Fitting a minibinder to a mixed hydrophobic and charged surface

A protein surface that mixes oily side chains with charged ones poses a double problem. A binder has to cover the hydrophobic groups closely, while giving nearby charges either a partner or access to water. The site on this target, a polymerase beta nucleotidyltransferase domain-containing protein, is such a surface: mostly helical, with phenylalanines, leucines and a tryptophan set among lysines and acidic residues.

The target sequence is: MIEEVVEELKLYPWIIAVYLFGSQATGKAKPYSDYDICVITEPKITKAQRREILSFSSRKIDISIFWDLPIYIRFRVLSEGKPLFVRDEKKLHRIKARAFKEYWDFKPLLERHLKRVLSNV

The starting design, an 85-residue minibinder, is: SEEKDRAFAAVLDQYESDFSGPIPRFSSPDNVDIAEKIADKKFGKLRRLMEKYGASEEVVEKYSEVRERLSRVMEERREKLAAQQ

The predicted pose of the binder on its target:
Amino acid sequence: MIEEVVEELKLYPWIIAVYLFGSQATGKAKPYSDYDICVITEPKITKAQRREILSFSSRKIDISIFWDLPIYIRFRVLSEGKPLFVRDEKKLHRIKARAFKEYWDFKPLLERHLKRVLSNV
Amino acid sequence: SEEKDRAFAAVLDQYESDFSGPIPRFSSPDNVDIAEKIADKKFGKLRRLMEKYGASEEVVEKYSEVRERLSRVMEERREKLAAQQ
């Protein structure tokens, strides 16, 4: 079932990778999905390309486009998900490095407090 | 000062929590390498601030202890993930 969807997605040269991830892991509670699939595309795709990817969604399969996801979900896909297909490992590595950096940079509360304390000394 | 030292210690504790968390966010060795590089950069910046603003010996020791614990965590995760192939 999901194997057939992945084989079809492989036909699109602008798809860099396809990941399986869980709805609980993403923080987007979709209680009915058995399979949460994230498609990592080239950063810029057309509306037609987007529509084509999303058309693979069904009752059992929930398709997400990586670039449409919030930072914390992108992190969970890449850190907790399983790659089902990877076209370009070097591009994927750079995407992972950027996503992880954005995630950890997003939580700077104590760093900002430290900077305030140091500026008073 | 105590306020400065507490602020440094709090950031050290936060970094340890961020990079050694019990959540399975290191599902492959590649992810561990990426996380470690990000951690190294953050700890390096923090170390530079500690030197510039004169962190106490107690805070410097804590820095070293946290770094050692995280190094062990990263290695353990690599070993576990390699065994799971």

All structures and outcomes here are computed predictions, and none has been confirmed by experiment.

At the start, the binder's first helix lies against target Leu110, Leu114, Val117 and Leu118. Its second helix covers target Phe100 and Trp104, with salt bridges on either side, and the loop between the two helices hydrogen bonds to the backbone of target Ser79. Each variant is made from the best design so far, the working design, and compared with it.

The first variant changes Asp18 to Glu and Asn31 to Val, and is expected to be a weaker binder. In the second helix, Asn31 hydrogen bonds to target Lys96 and the backbone of target Leu78. Valine still rests on target Phe100, but its side chain can make neither bond. In the first helix, Glu18 only grazes target Trp104, which Asp18 lay against. Either loss could matter, and the starting design stays.

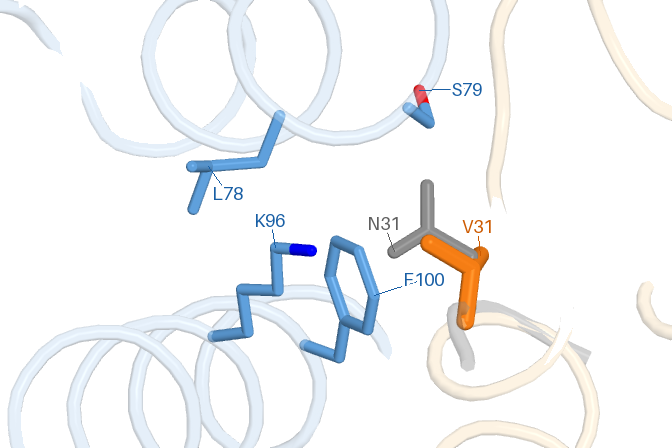
Asn31 to Val, with the old side chain in gray, the new one in orange, and target Leu78, Ser79, Lys96 and Phe100 in blue. Here and below, any dashes link polar atoms that lie close in one sampled model; the text goes by what most predictions agree on, which may be fewer bonds.

Changing Asp18 to Phe and Arg25 to Asn also gives a weaker predicted binder. An aromatic ring seems a natural partner for target Trp104, and Phe18 does touch it, but so did the aspartate. Binder position 25 brushes target Ser79 and Glu80 with either side chain. These contacts do not explain the decline.

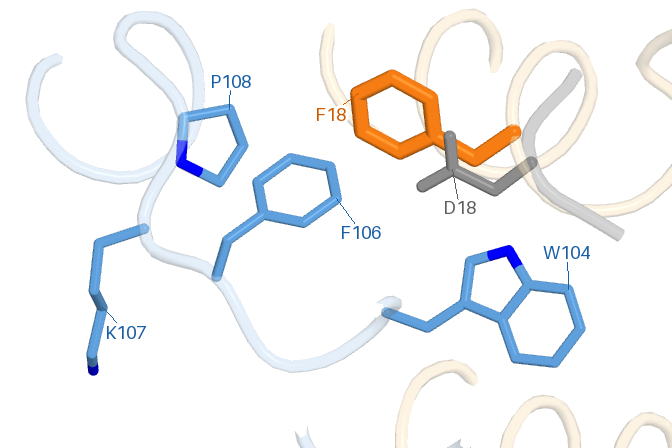
Asp18 to Phe, beside target Trp104, Phe106, Lys107 and Pro108.

With Asp18 to Ser and Lys41 to Ser, the design is expected to be a stronger binder. Position 18 trades its packing against target Trp104 for a backbone hydrogen bond to that residue, while position 41, in the second helix, has no lasting target contact before or after. Binder Pro24 also gains contact with target Phe75, and the backbone of binder Arg25 bonds to target Glu80. The small serine at 18 may let this stretch settle closer, though the two mutations cannot be separated. Both enter the working design.

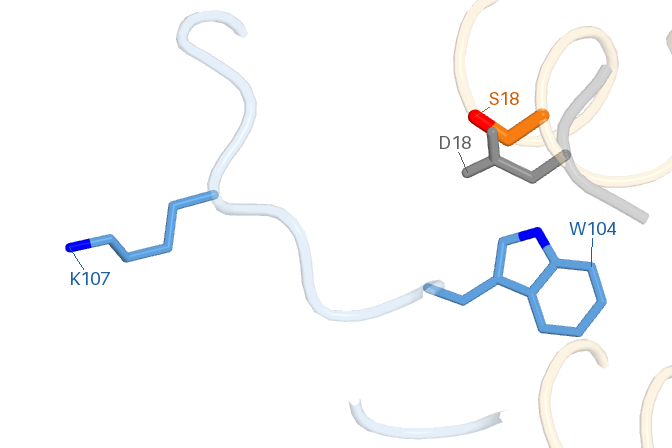
Asp18 to Ser, with target Trp104 and Lys107.

Ile34 to Tyr is expected to make a much weaker binder. The isoleucine sits in the second helix, nestled among target His93, Lys96, Ala97 and Phe100. With tyrosine there, no reliable bound arrangement emerges. Its long, rigid side chain may simply be too large for the space, and isoleucine stays.

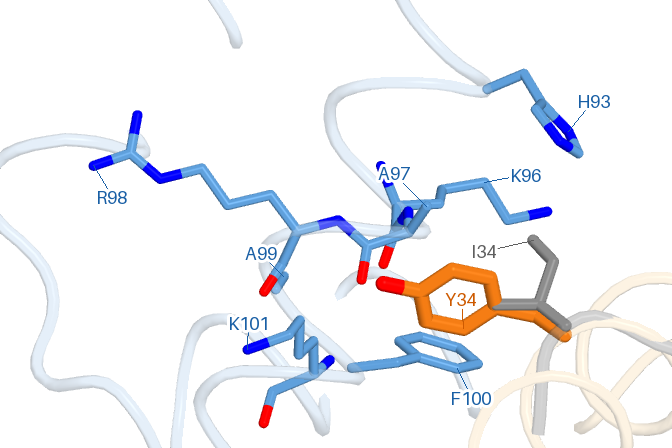
Ile34 to Tyr, overlaid on the earlier design's pose near target His93, Lys96, Ala97 and Phe100.

Mutating Pro22 to Gly yields a much stronger predicted binder. Neither residue, late in the first helix, holds a steady contact with the target, but the neighbors rearrange. Binder Phe26 gains contact with target Phe75 and Phe100, binder Pro24 leaves target Phe75 and Glu80, and binder Arg25 now lies against Glu80 instead of bonding to it through the backbone. Proline restricts a backbone and glycine frees it, which plausibly lets the adjoining loop reach the target's aromatic rings. Gly22 is carried forward.

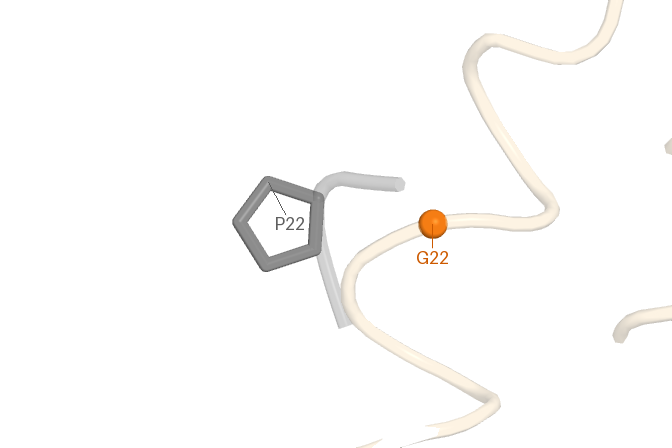
Pro22 to Gly, with the old binder overlaid on the new pose and no target residue near enough to draw.

Val66 to Ala leaves predicted binding about the same. This third-helix position makes no steady contact with the target in either form. The backbone bond from binder Ser18 to target Trp104 disappears at little apparent cost, suggesting that it is not essential. The working design keeps valine.

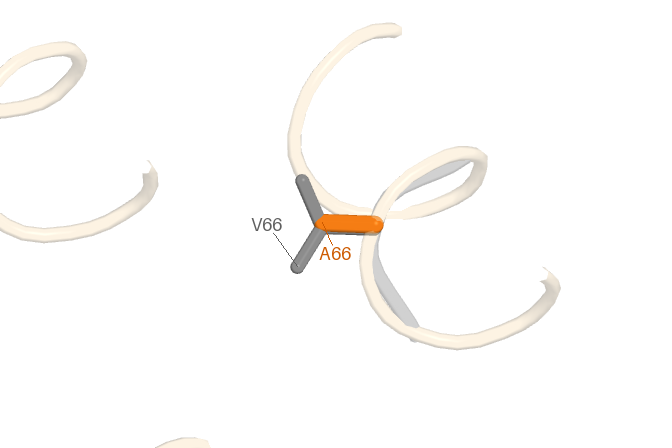
Val66 to Ala, with no target residue close enough to show.

A variant combining Phe19 to Ile with Ala35 to Pro is expected to be a far weaker binder. Both original residues touch target Trp104, from the first and second helices respectively, and the variant cannot be placed on the target with confidence. Isoleucine removes an aromatic partner for the tryptophan, while proline tends to disrupt a helix. Either could be responsible.

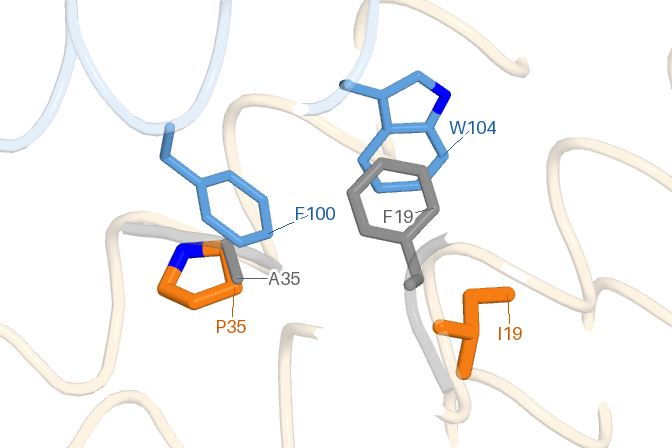
Ala35 to Pro and Phe19 to Ile, near target Phe100 and Trp104.

Asp30 to Trp together with Lys42 to Arg makes for a much weaker predicted binder. In the second helix, Asp30 forms a salt bridge with target Lys96, and Lys42 pairs with target Asp105 and Glu111. Trp30 lies against target His93 and Lys96 and hydrogen bonds to the histidine, but carries no charge. Arg42 keeps its charge yet only skims target Lys101, Trp104 and Asp105. The lost salt bridges are a likely cause, and they show that matching a charge does not guarantee matching its geometry.

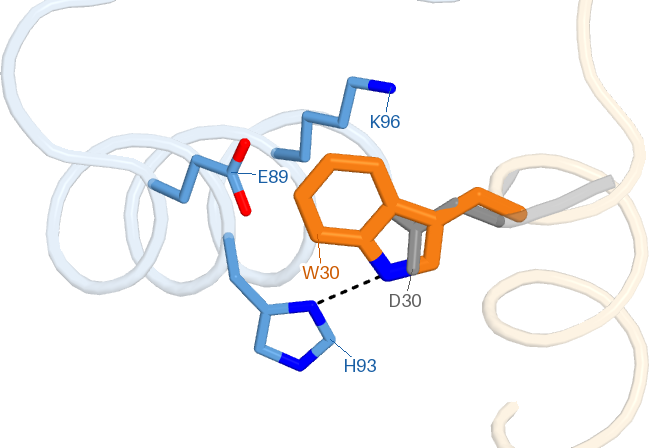
Asp30 to Trp, with target Glu89, His93 and Lys96.

When Lys4 to Phe is paired with Phe19 to Val, a much weaker binder is expected. Position 4 shifts from target Leu118 to Leu114, and Val19 still meets target Trp104, though with a smaller side chain. Binder Phe8 loses target Leu118, binder Tyr15 gives up target Glu111 for Trp104, and binder Arg25 comes near the like charge of target Arg76. The pair seems to unsettle the whole first helix.

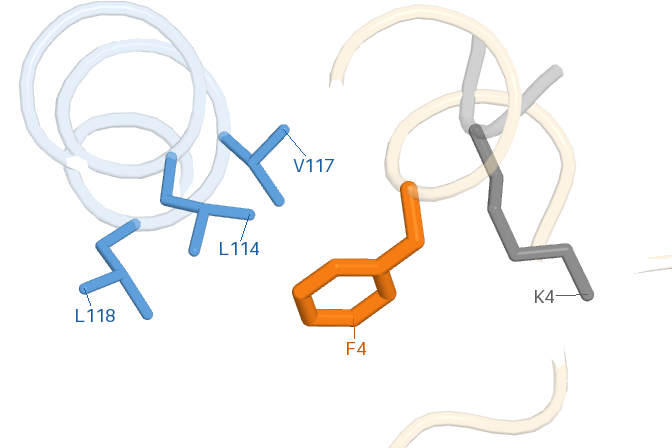
Lys4 to Phe, beside target Leu114, Val117 and Leu118.

Introducing Val11 to Phe and Ile34 to Phe is also expected to give a far weaker binder. Each ring keeps its predecessor's partners: target Leu110, Glu111 and Leu114 for position 11, and target His93, Lys96, Ala97 and Phe100 for position 34. Elsewhere, binder Lys42 gains contact with target Trp104, but binder Ala7 and Tyr15 lose packing against target Leu114 and Glu111 respectively, and the Ser18 backbone bond goes. The extra bulk may prop the surfaces apart, in keeping with the earlier tyrosine at 34.

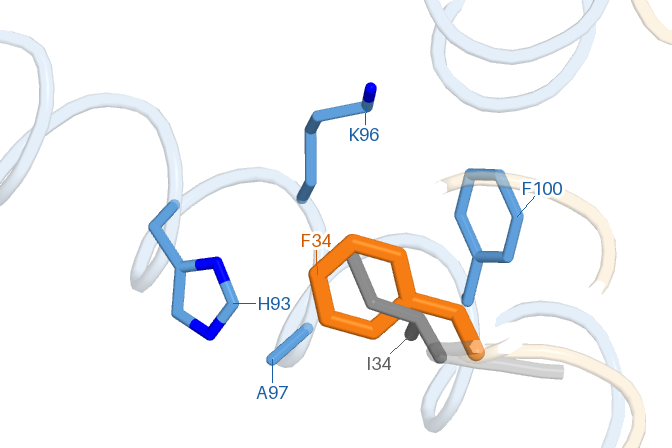
Ile34 to Phe, among target His93, Lys96, Ala97 and Phe100.

For Phe8 to Asn plus Phe26 to Ala, the prediction is a much weaker binder. Phe8 covers target Leu114 and Leu118, while Phe26 reaches from the loop to target Phe75, Ser79, Phe100 and Trp104. Without the two rings, the model finds no dependable pose. Stripping hydrophobic cover from two patches at once is a reasonable explanation, though each mutation's share is unknown.

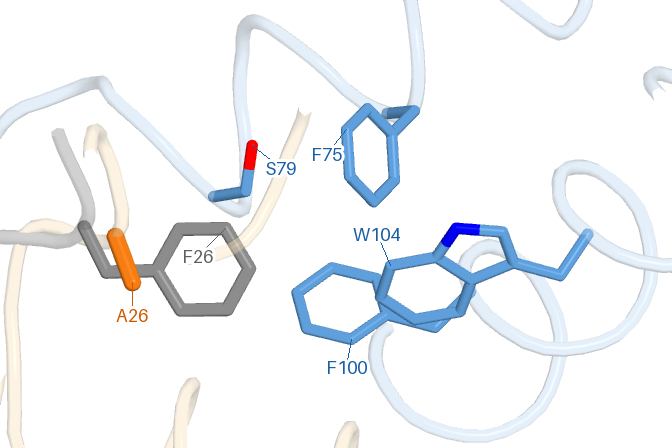
Phe26 to Ala, with target Phe75, Ser79, Phe100 and Trp104.

The variant with Arg25 to Lys and Phe26 to Met is expected to be a stronger binder. Lys25 stays against target Glu80 but lacks the salt bridge that arginine made, and Met26 touches the same target residues as the phenylalanine. Flexible methionine may fit more comfortably among the aromatic rings, but the contacts alone do not explain the gain or say which mutation supplies it. Both join the working design.

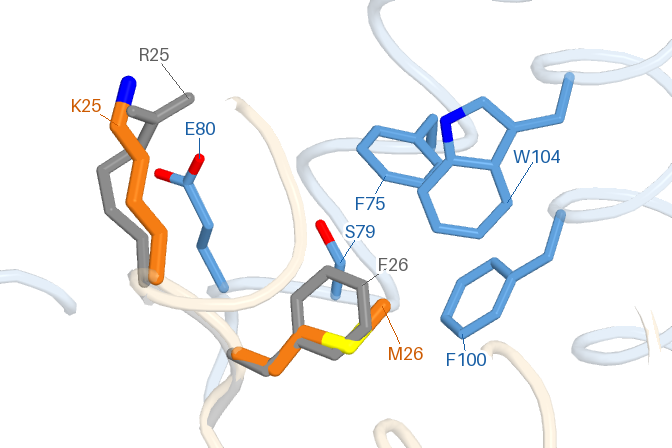
Phe26 to Met and Arg25 to Lys, near target Phe75, Ser79, Glu80, Phe100 and Trp104.

Met26 to Tyr produces a much weaker predicted binder. Tyrosine retains target Phe75 and Ser79 but loses Phe100 and Trp104, and a new hydrogen bond from binder Ser18 to Trp104 does not compensate. Since phenylalanine reached all these residues, the trouble may be the added hydroxyl, which needs both room and a polar partner.

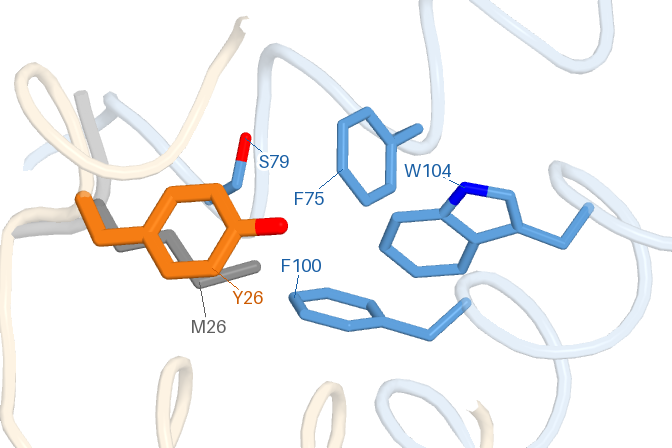
Met26 to Tyr, beside target Phe75, Ser79, Phe100 and Trp104.

With Met26 to Leu, a weaker binder is expected. Leucine keeps target Ser79 and Phe100 but lets go of Phe75 and Trp104. It is suitably hydrophobic, yet its shorter, branched shape probably cannot span the patch. Methionine stays.

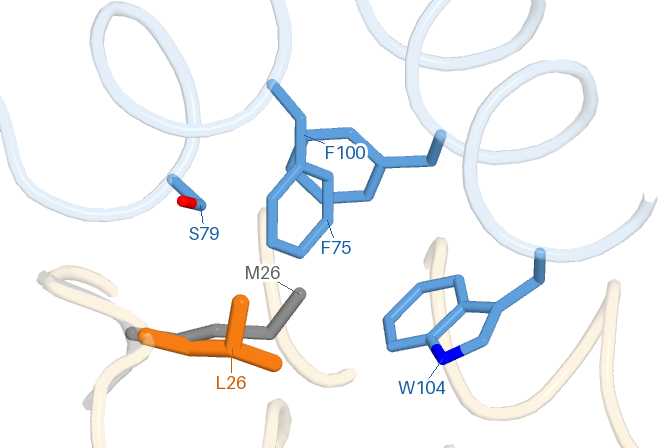
Met26 to Leu, beside target Phe75, Ser79, Phe100 and Trp104.

Changing Glu3 to Ala and Ser27 to Ala has essentially no effect on predicted binding. Near the start of the first helix, Ala3 only brushes target Val117, on which the glutamate rested. In the loop, Ala27 loses serine's side-chain hydrogen bonds to the backbone of target Ser79 and Gly81. It keeps the backbone-to-backbone bond with Ser79 and the contact with target Glu80, which may be what matters here. Neither mutation is adopted.

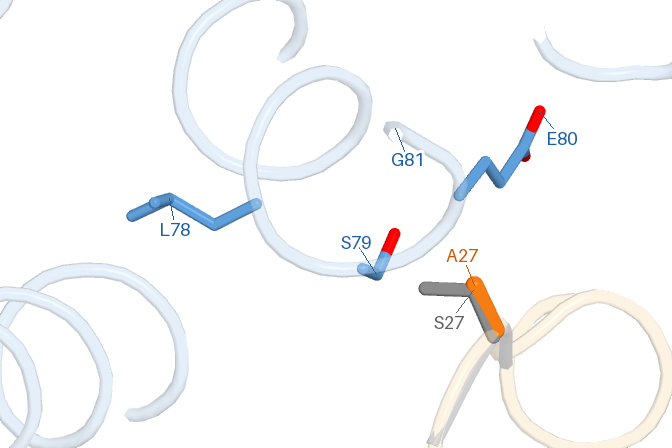
Ser27 to Ala, alongside target Leu78, Ser79, Glu80 and Gly81.

Ser28 to Ile combined with Ile38 to Ala is expected to make a far weaker binder. Ser28, in the loop, has only a glancing contact with target Lys96, whereas Ile38, in the second helix, presses against target Phe100, Lys101 and Trp104. The variant has no trustworthy pose. Alanine probably leaves a gap over the aromatic rings, although a bulkier loop residue could also contribute.

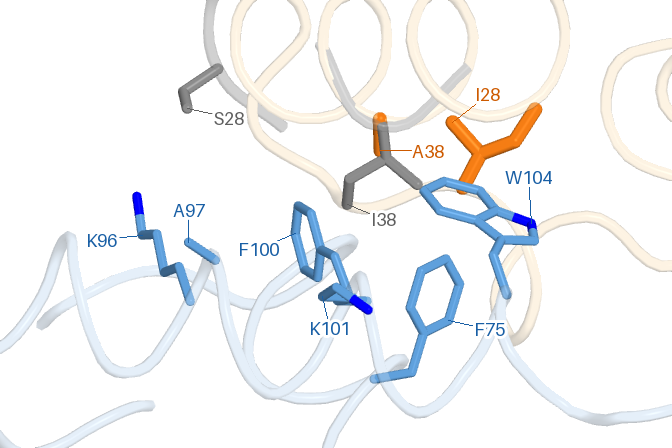
Ile38 to Ala and Ser28 to Ile, overlaid on the earlier design's pose near target Lys96, Phe100, Lys101 and Trp104.

Pairing Tyr15 to Leu with Ile38 to Leu gives a weaker predicted binder. Tyr15 lies against target Glu111 and hydrogen bonds to it, while Leu15 makes no steady target contact. Leu38 retains target Phe100, Lys101 and Trp104. That points toward the lost tyrosine, though the altered shape at 38 cannot be ruled out, and the working design is unchanged.

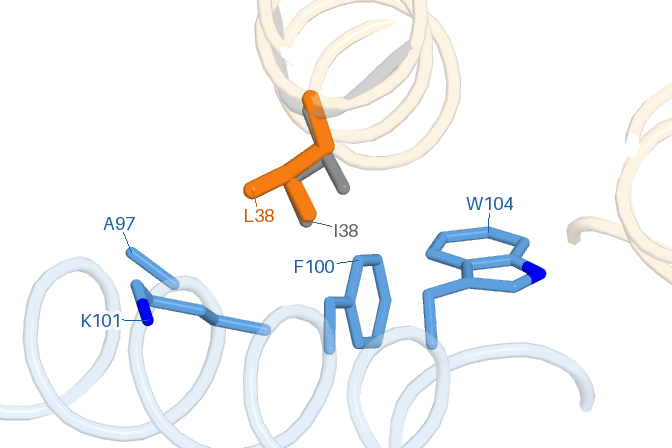
Ile38 to Leu, with target Ala97, Phe100, Lys101 and Trp104.

The best design overall carries Asp18 to Ser, Pro22 to Gly, Arg25 to Lys, Phe26 to Met and Lys41 to Ser. Its interface is predicted with confidence, and it is expected to be a much stronger binder than the starting design.

Its sequence is: SEEKDRAFAAVLDQYESSFSGGIPKMSSPDNVDIAEKIADSKFGKLRRLMEKYGASEEVVEKYSEVRERLSRVMEERREKLAAQQ

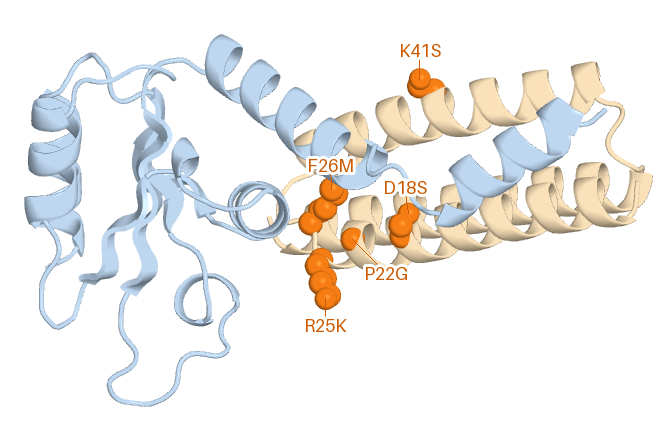
The whole final complex, with the target in pale blue, the binder in pale orange and the side chains that differ from the start as orange spheres.

The predictions favor a binder that covers target Phe75, Phe100 and Trp104 with closely fitted hydrophobic side chains: methionine at binder position 26, isoleucines at 34 and 38, phenylalanine at 19 and alanine at 35. Glycine at 22 appears to help the loop reach this patch, and serine at 18 and lysine at 25 are favored, though only as parts of paired changes. Binder Ala7, Phe8 and Val11 cover the leucine-rich patch around target Leu114. Polar partners complete the interface, with binder Asp30 and Asn31 meeting target Lys96, binder Lys42 meeting target Asp105 and Glu111, binder Tyr15 bonding to Glu111, and the backbone at binder position 27 pairing with target Ser79.

The clearest things to avoid are tyrosine at binder position 34 and tyrosine or leucine at 26. The paired mutations also argue, less directly, against adding bulk at 11 and 34, shrinking the large hydrophobic residues, putting proline in the second helix or giving up that helix's salt bridges. On this surface, the predictions reward fit more than size.